Side-chain changes in an antibody Fv against a DUF302 domain-containing protein

The target is a DUF302 domain-containing protein from Gammaproteobacteria.

Target sequence: MKASLKSLSDNIAQANDLFYLNNKSLDTVIGIMDKSLRKQGMQAEAISIDCVPLNKKIVFLLHDAKPDQADIAFGNKAGDINSTRQISLSELTVPVILTFMQEYFT

Starting antibody Fv: VH: QVQLVQSGAEVKKPGASVKVSCKAFGYTFTDYVIHWVRQAPGQGLEWVGWIDPESGGTNYAQKFQGRVTMTRDTSISTAYMELSRLRSDDTAVYYCARTIGFFSILNIWGQGTMVTVSS VL: DIQMTQSPSSVSASVGDRVTIACRASESNITFLNWYQQRPGKAPQLLIYAAYSLLSGVPSRFSGSGSGTDFTLTINSLQPEDFATYYCQQIQRTPHTFGGGTKLEIK

The two are predicted to dock like this:
């Protein structure tokens, strides 16, 4: 696992723990897509936060061509995108990720 | 080998319906959304909609709402697109395509099914 | 709906030429834009996703760029196998609209 993917994954896991403390009825699942995307020819990796009861998903996409930023999609399981953000990885902190989760899943 | 295999060509009269099948091989069918895209002869690509095989949920382009129905049979890994009240301008090749993952990036395409609507 | 306008509708070029195909979106802030190649009688094939990222196995002579509303596909040294029609597609919002296509003819 790349250092940037691991660092983002650790921050997402912490934000998810904090989110659960105040939202125990919402079941969220973290998915790491490091090898599956590459097997299909993408030059990227991704981490998802799936709120299964709401059919809502946040996907953080890390492109090899833009190593210092993440493209973020707020959508559903089917890949319909409601909104997107681009943010530097250094700004993608636990409080920021938690804010994204609170705004999109609540 | 990951692939999508579609049913054969169809000839229909105006007012009829057509149902095109798309059978998936080489992957877990319910893990990936299937999109339908059509192409009239000599024309460009037109997005019809998608189906999520796990839930059966769909999203149709407004142009086809009320005439298109997408279904699936998970026991045989097959998606279907049915188009009703056919018109001559529905004559097209209909493709099914699978996403590469979450994003609607269509990496795996069926071979296409020609549907001809003529009187 | 987001409309995608491609230009030119056709282009004739020689092997070795640099060719640029443009795609314009009717709305700003498009991030997720795909490019497809379609050879005559074949299904489309994905070349580029997220405006600039080449799918593995796509020759490096292909490149994508652009931001917001204006996107380009460039072929830096045209080869005989590049003779095809090219489509952009936005996947930012349903319906996932395609551009009208650009037919590349080798002269």
């Amino acid at each position: 696992m790349k250092a940037s993917l691991k660092s983002l994954s650790d921050n997402i896991a912490q934000a998810n723990d904090l989110f659960y403390l105040n939202n125990k009825s919402l079941d969220t699942v973290i998915g790491i897509m490091d090898k599956s995307l590459r097997k299909q020819g993408m030059q990227a990796e991704a981490i998802s936060i799936d709120c299964v009861p709401l059919n809502k998903k946040i996907v953080f996409l890390l492109h090899d061509a833009k190593p210092d930023q993440a493209d973020i999609a707020f959508g559903n399981k089917a890949g319909d995108i409601n909104s997107t953000r681009q943010i530097s990885l250094s700004e993608l902190t636990v409080p920021v990720i938690l804010t994204f989760m609170q705004e999109y899943f609540t | 080998q990951v692939q999508l295999v579609q049913s054969g060509a169809e000839v229909k009269k105006p007012g009829a319906s057509v149902k095109v099948s798309c059978k998936a091989f080489g992957y877990t069918f319910t893990d990936y959304v299937i999109h339908w895209v059509r192409q009239a002869p000599g024309q460009g690509l037109e997005w019809v909609g998608w189906i999520d095989p796990e839930s059966g949920g769909t999203n149709y382009a407004q142009k086809f709402q009320g005439r298109v129905t997408m279904t699936r049979d998970t026991s045989i890994s097959t998606a279907y697109m049915e188009l009703s009240r056919l018109r001559s301008d529905d004559t097209a090749v209909y493709y099914c395509a699978r996403t590469i993952g979450f994003f609607s990036i269509l990496n795996i395409w069926g071979q296409g099914t020609m549907v001809t609507v003529s009187s | 709906d987001i409309q995608m306008t491609q230009s030119p509708s056709s282009v004739s070029a020689s092997v070795g030429d640099r060719v640029t195909i443009a795609c314009r979106a009717s709305e700003s802030n498009i991030t997720f834009l795909n490019w497809y190649q379609q050879r005559p009688g074949k299904a489309p094939q994905l070349l580029i996703y997220a405006a600039y990222s080449l799918l593995s196995g796509v020759p490096s002579r292909f490149s994508g760029s652009g931001s917001g509303t204006d996107f380009t596909l460039t072929i830096n040294s045209l080869q005989p196998e590049d003779f095809a029609t090219y489509y952009c597609q936005q996947i930012q919002r349903t319906p996932h609209t395609f551009g009208g296509g650009t037919k590349l003819e080798i002269k």

Nothing here was measured: the structures and the effects on binding are all computed predictions.

The first trial is H:Y32S (H: and L: mark the antibody's heavy and light chains, each numbered sequentially, and target residues have no prefix). The change is predicted to leave the antibody binding the target about as tightly as the baseline, the best design so far, which for now is the starting one. H:Tyr32, in CDR-H1, only grazes Gln40, and serine makes no lasting contact. A hydrogen bond from the backbone of H:Ile100 to Gln40 also disappears, at no evident cost. A tie does not replace the baseline, so tyrosine stays.

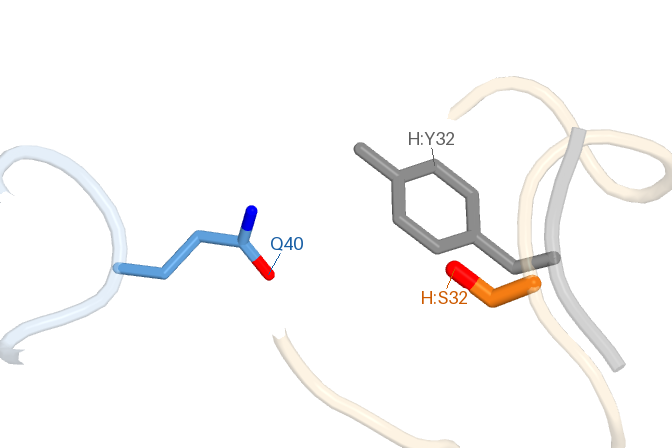
H:Y32S beside Gln40, with the old side chain in gray, the new one in orange and the target in blue. The close-ups each come from a single predicted structure, whose polar contacts are dashed; the discussion ignores those that don't recur across predictions.

For the L:N29Y variant, predicted binding persists essentially unchanged. L:Asn29, in CDR-L1, lies just within reach of Thr84, and tyrosine makes the same marginal contact. A larger side chain generally needs a surface to settle against, and this ring appears to find none. The change is dropped.

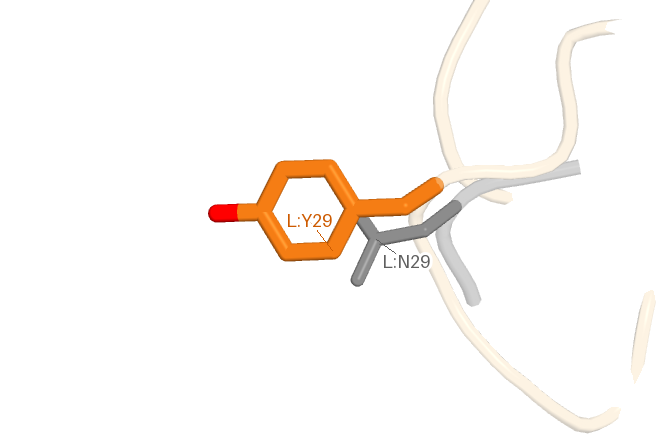
L:N29Y, with no target residue near enough to be drawn.

Looking at H:Y32A, the computed binding verdict is neutral. Like serine, alanine gives up the faint contact with Gln40, and the backbone hydrogen bond from H:Ile100 to that residue goes too. H:Phe102 also comes away from Lys57. With both small replacements tolerated, the ring at H:32 seems dispensable, but removing it gains nothing and the baseline stands.

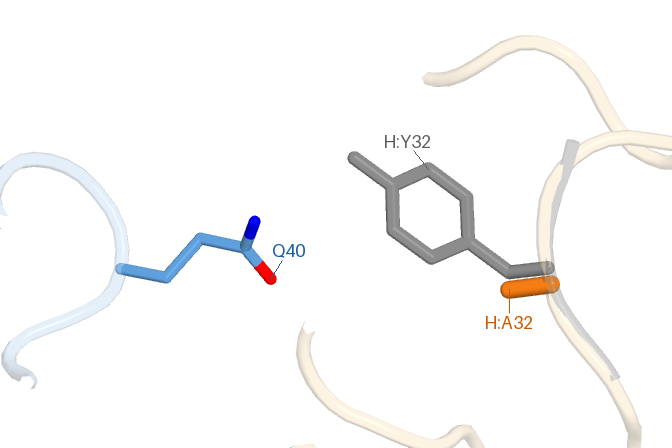
H:Y32A with the target's Gln40.

The next trial, H:R98K, is expected to leave the antibody holding the target about as tightly as before. H:Arg98, at the base of CDR-H3, hydrogen-bonds to Gln40, and lysine, another long, positively charged donor, does the same. Around it, H:Tyr32 gains a hydrogen bond to Gln40, and H:Asn107 switches from that residue's backbone to its side chain. The polar network appears to rearrange into an equivalent one, and arginine is retained.

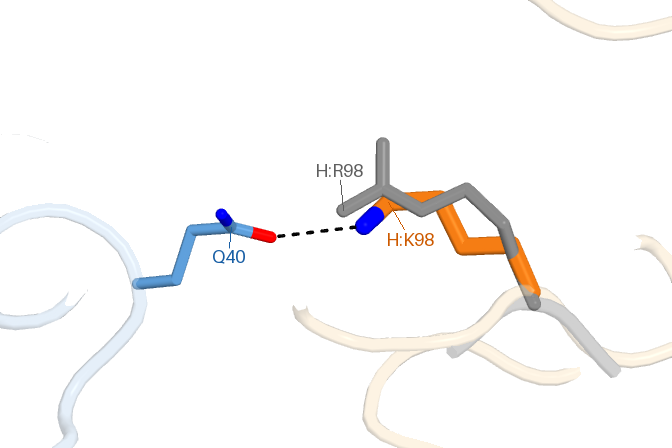
H:R98K with the target's Gln40.

With H:I105N, modelled binding deteriorates. H:Ile105, in CDR-H3, only brushes Met42, as does asparagine, so the contacts do not explain the loss. One possibility is that isoleucine helps support the loop, or that a polar amide is poorly suited to these surroundings. The change is rejected, and it shows that a residue with little target contact is not necessarily free to vary.

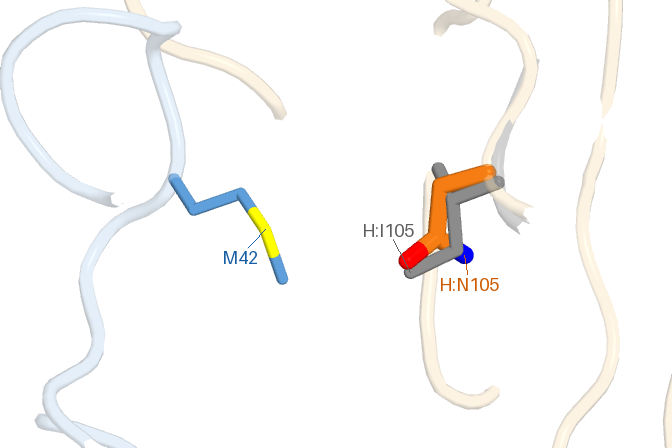
H:I105N with the target's Met42.

For L:R93Y, the predicted verdict is neutral. L:Arg93, in CDR-L3, has a glancing contact with Ile81, while tyrosine skims both Ile81 and Asn82. Nearby, L:Thr94 comes to rest against Asp80, and L:His96 gains a hydrogen bond to it. These additions bring no clear advantage, so a busier interface is not by itself evidence of a better one. The baseline keeps its arginine.

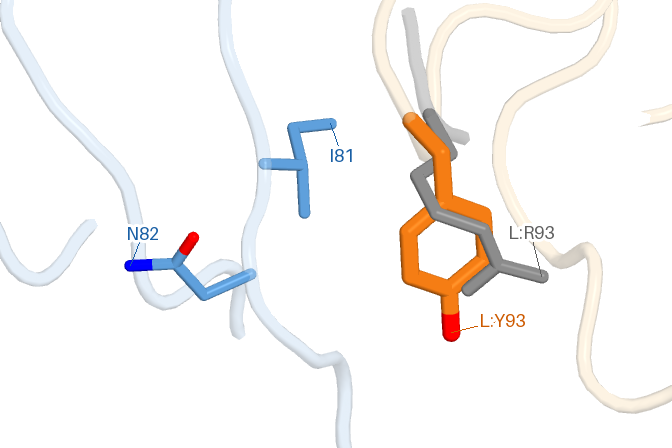
L:R93Y with the target's Ile81 and Asn82.

H:D52L is predicted to leave the antibody binding the target more tightly. H:Asp52, in CDR-H2, forms a salt bridge with Lys77, whereas leucine lies against the same residue. Lysine has a long hydrocarbon stem beneath its charged tip, and a nonpolar neighbor can cover that stem without the cost of stripping water from a carboxylate. That may be the benefit here, especially as H:Glu54 still pairs with the charge. Elsewhere, L:Thr31 gains contact with Asp71 and Gln86, which could also contribute. This variant becomes the baseline.

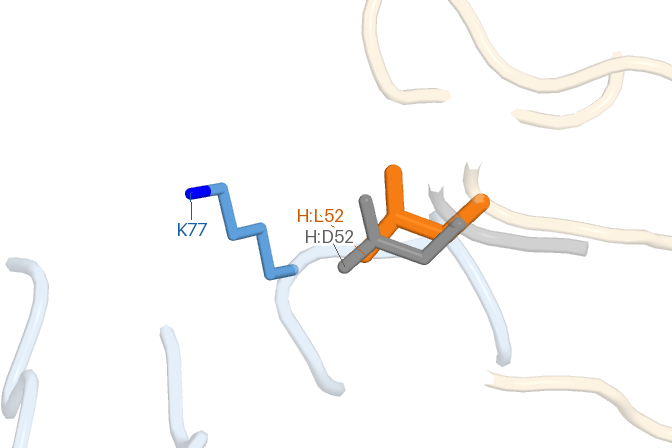
H:D52L with the target's Lys77.

For the L:T31I variant, computed binding improves. In the baseline, L:Thr31 of CDR-L1 rests against Asp71 and Gln86; isoleucine sits against Thr84 and Gln86, both on a target strand. L:Thr94 also picks up contact with Asp80. Isoleucine keeps threonine's branched shape but is larger and lacks the hydroxyl, so it plausibly covers the carbon-rich parts of these polar residues better. L:T31I joins H:D52L in the baseline.

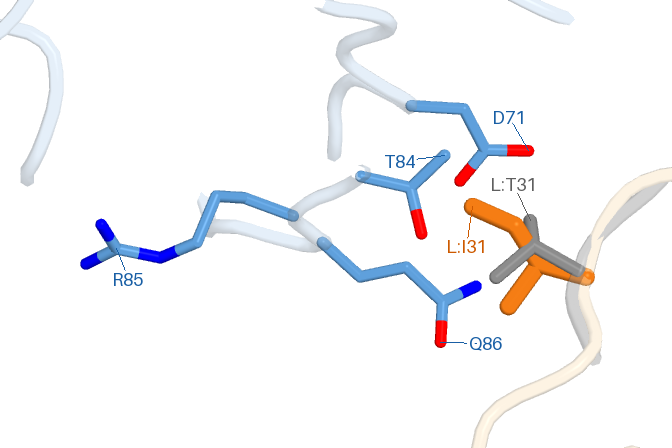
L:T31I with the target's Asp71, Thr84, Arg85 and Gln86.

Looking at L:T94K, the modelled verdict is neutral. L:Thr94, in CDR-L3, lies against Asp80, and lysine keeps that contact while adding a salt bridge. However, H:Asn59 loses its hydrogen bond to Asp80, and the H:Ile100 backbone loses its bond to Gln40, while H:Tyr32 gains one there. Asp80 may simply be trading one partner for another. The change is not carried forward.

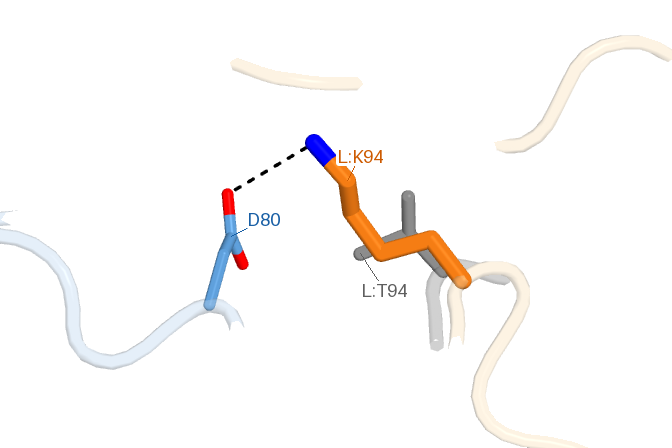
L:T94K with the target's Asp80.

H:S55D is expected to tighten the antibody's hold on the target. H:Ser55, in CDR-H2, has no consistent target contact, but aspartate forms a salt bridge with Lys77 alongside H:Glu54. Farther off, H:Tyr32 gains a hydrogen bond to Gln40, and H:Phe102 shifts from Leu37 and Ala46 onto Lys57. The new charge pair is the most direct explanation. Taken with H:D52L, it suggests that placement matters around Lys77: an acid suits H:55, while a nonpolar side chain does better at H:52. The baseline now carries H:D52L, L:T31I and H:S55D.

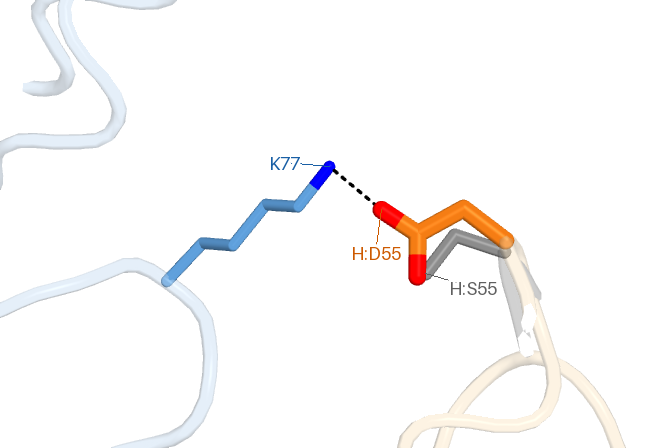
H:S55D with the target's Lys77.

With L:A51V, predicted binding stays about the same. Neither alanine nor valine at this CDR-L2 position keeps in contact with the target. The added nonpolar bulk apparently has no target surface to cover, and alanine remains.

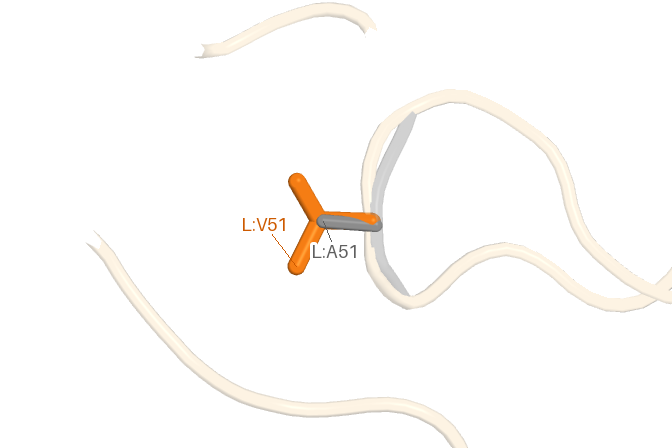
L:A51V, with no target residue close enough to appear.

On L:N29D, the computed verdict is neutral. Aspartate is close to asparagine in shape and makes the same slight contact with Thr84, with no salt bridge for its charge. Since neither a ring nor an acid makes a clear difference, L:29 looks like a tolerant position on the rim of the interface. The baseline is unchanged.

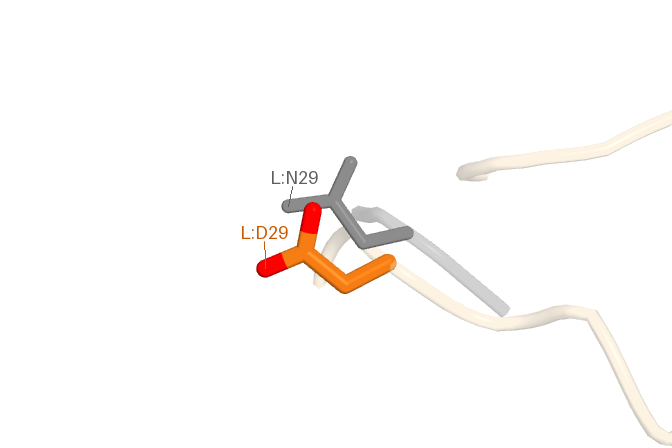
L:N29D, with no target residue within drawing range.

H:Y32Q is modelled as leaving the antibody bound about as tightly as the baseline. By now H:Tyr32 hydrogen-bonds to Gln40, and glutamine in its place scarcely reaches that residue. The backbone of H:Gly101 forms a hydrogen bond to Gln40 instead. As with serine and alanine, the tyrosine proves replaceable, perhaps because Gln40 has other partners close at hand. The change is set aside.

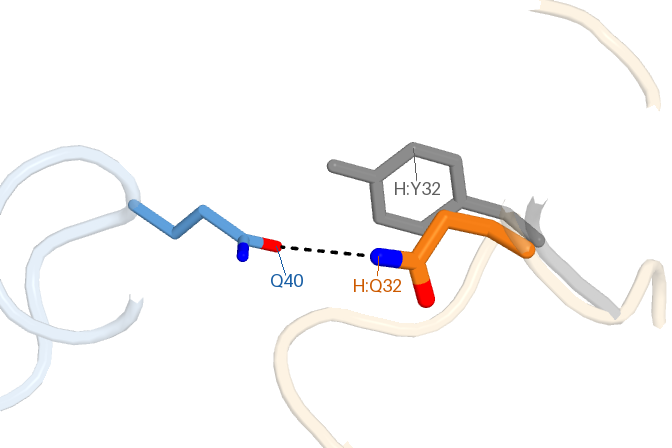
H:Y32Q with the target's Gln40.

For the L:A50S variant, binding is predicted to hold steady. L:Ala50, in CDR-L2, lightly touches His63, and serine extends that light contact to Leu61. Its hydroxyl makes no hydrogen bond with the target, which may be why so little changes. Alanine stays in the baseline.

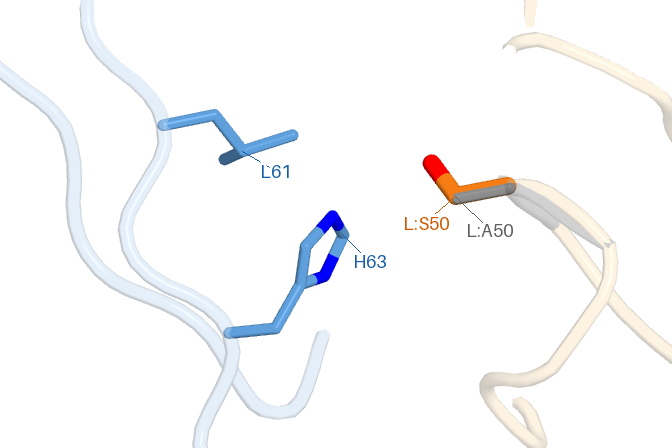
L:A50S with the target's Leu61 and His63.

Looking at L:L55F, the expected effect on binding is neutral. L:Leu55, in CDR-L2, covers Gly41, and the broader phenylalanine covers Gln40 as well. In the same loop, though, L:Tyr52 stops packing against His63 and Ala65. The gain in one place may be offset by the loss in the other, a reason to inspect the whole loop after enlarging a residue. Leucine is kept.

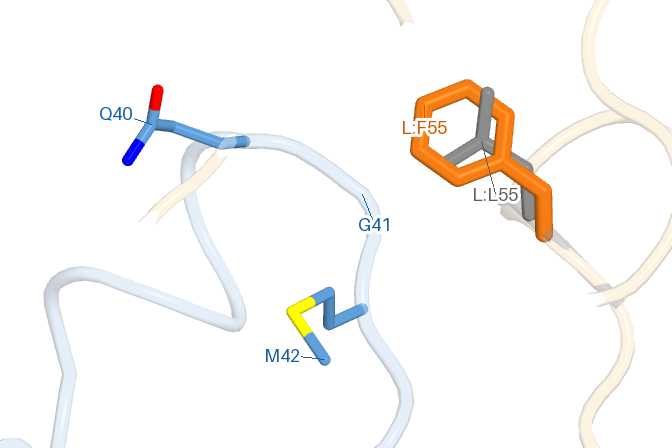
L:L55F with the target's Gln40, Gly41 and Met42.

H:I100Y is predicted to leave the antibody binding the target less tightly. H:Ile100, in CDR-H3, nestles against Gln40 and Met42. Tyrosine has the same partners, so the contacts alone do not account for the decline. A reasonable inference is that its long, rigid ring fits this spot less comfortably than a compact aliphatic side chain. The change is discarded.

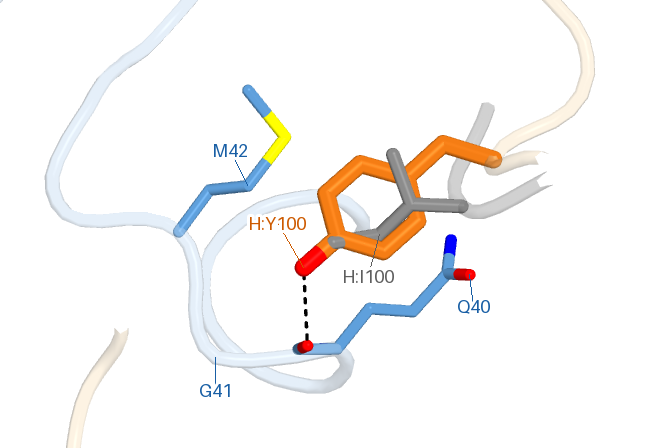
H:I100Y with the target's Gln40, Gly41 and Met42.

For H:I100V, modelled binding persists at about the baseline level. Valine, one carbon smaller than isoleucine, still lies against Met42. It no longer packs against Gln40 but hydrogen-bonds to it through the backbone, while H:Tyr32 loses its own bond to Gln40. Together with the tyrosine result, this suggests that H:100 accepts slight trimming more readily than a bulky ring. Isoleucine stays.

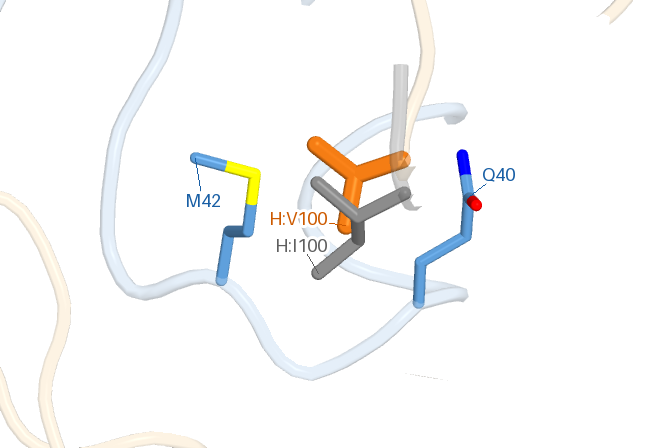
H:I100V with the target's Gln40 and Met42.

With L:L54I, the predicted verdict is neutral. In the baseline, L:Leu54 of CDR-L2 makes only passing contact with Gly41 and Gln43, while isoleucine shows a backbone hydrogen bond to Gln43. Leucine makes that same bond in the starting design, so it does not seem to depend on which of the two side chains is present. The change is not adopted.

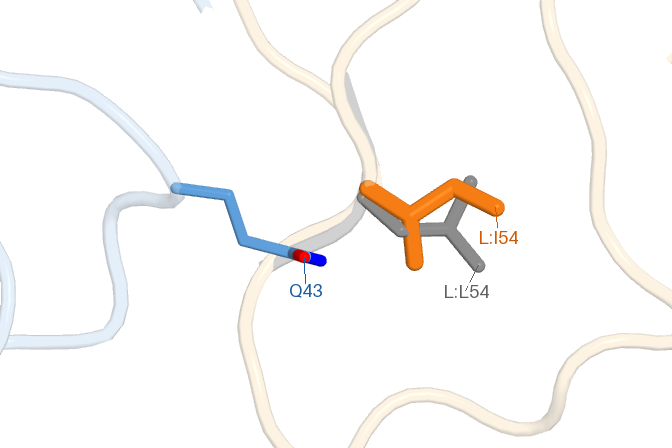
L:L54I with the target's Gln43.

The best design overall combines H:D52L, H:S55D and L:T31I. It is predicted to bind far better than the starting antibody, and its interface is modelled with confidence.

Final antibody Fv: VH: QVQLVQSGAEVKKPGASVKVSCKAFGYTFTDYVIHWVRQAPGQGLEWVGWILPEDGGTNYAQKFQGRVTMTRDTSISTAYMELSRLRSDDTAVYYCARTIGFFSILNIWGQGTMVTVSS VL: DIQMTQSPSSVSASVGDRVTIACRASESNIIFLNWYQQRPGKAPQLLIYAAYSLLSGVPSRFSGSGSGTDFTLTINSLQPEDFATYYCQQIQRTPHTFGGGTKLEIK

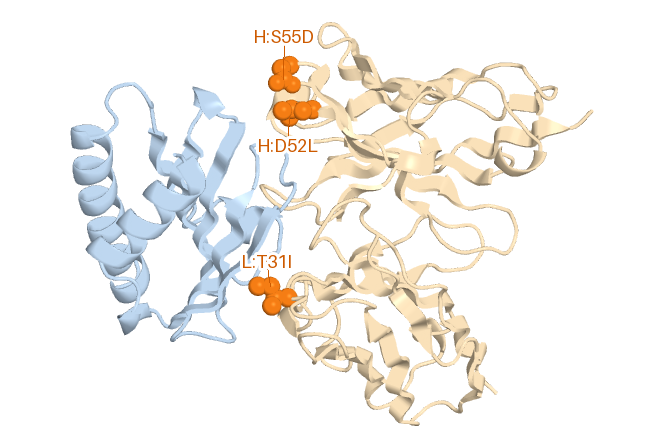
The whole final complex, with the target in pale blue, the antibody in pale orange and the side chains that differ from the start as orange spheres.

The predictions favor a binder that meets Lys77 with both nonpolar contact and negative charge: leucine at H:52 against the side chain, and acids at H:54 and H:55 for salt bridges. They also favor isoleucine over threonine at L:31, which in the final model lies against Asp71, Thr84 and Gln86. Near Met42 they prefer branched aliphatic residues, with isoleucine or valine at H:100 and isoleucine at H:105. Gln40 is served about equally by arginine or lysine as a hydrogen-bond donor at H:98.

The rest of the modelled interface depends largely on residues that no trial varies, so their importance is inferred from contacts alone. Aromatic side chains cover the target's strands: H:Phe102 on Met33, Lys57 and Val59; H:Phe103 on Val59, Leu61, Ala73 and the loop residue Ile81; and L:Phe32 on Ala73, Ile81 and Thr84. L:Tyr49 lies against Met42, L:Tyr52 against His63, Ala65 and Lys66, and H:Val33 and H:Trp50 against Ala78. Hydrogen bonds link H:Trp50 and H:Asn59 to Asp80, L:Gln92 to Thr84, and L:Tyr49 and L:Ser56 to the target's backbone at Gln43 and Gly41, respectively.

The predictions argue against a bulky ring such as tyrosine at H:100 and a polar residue such as asparagine at H:105. They show little to gain from the replacements tried at H:32, L:29, L:50, L:51, L:54 and L:93, or from new contacts that come at the expense of existing ones, as at L:55 and L:94.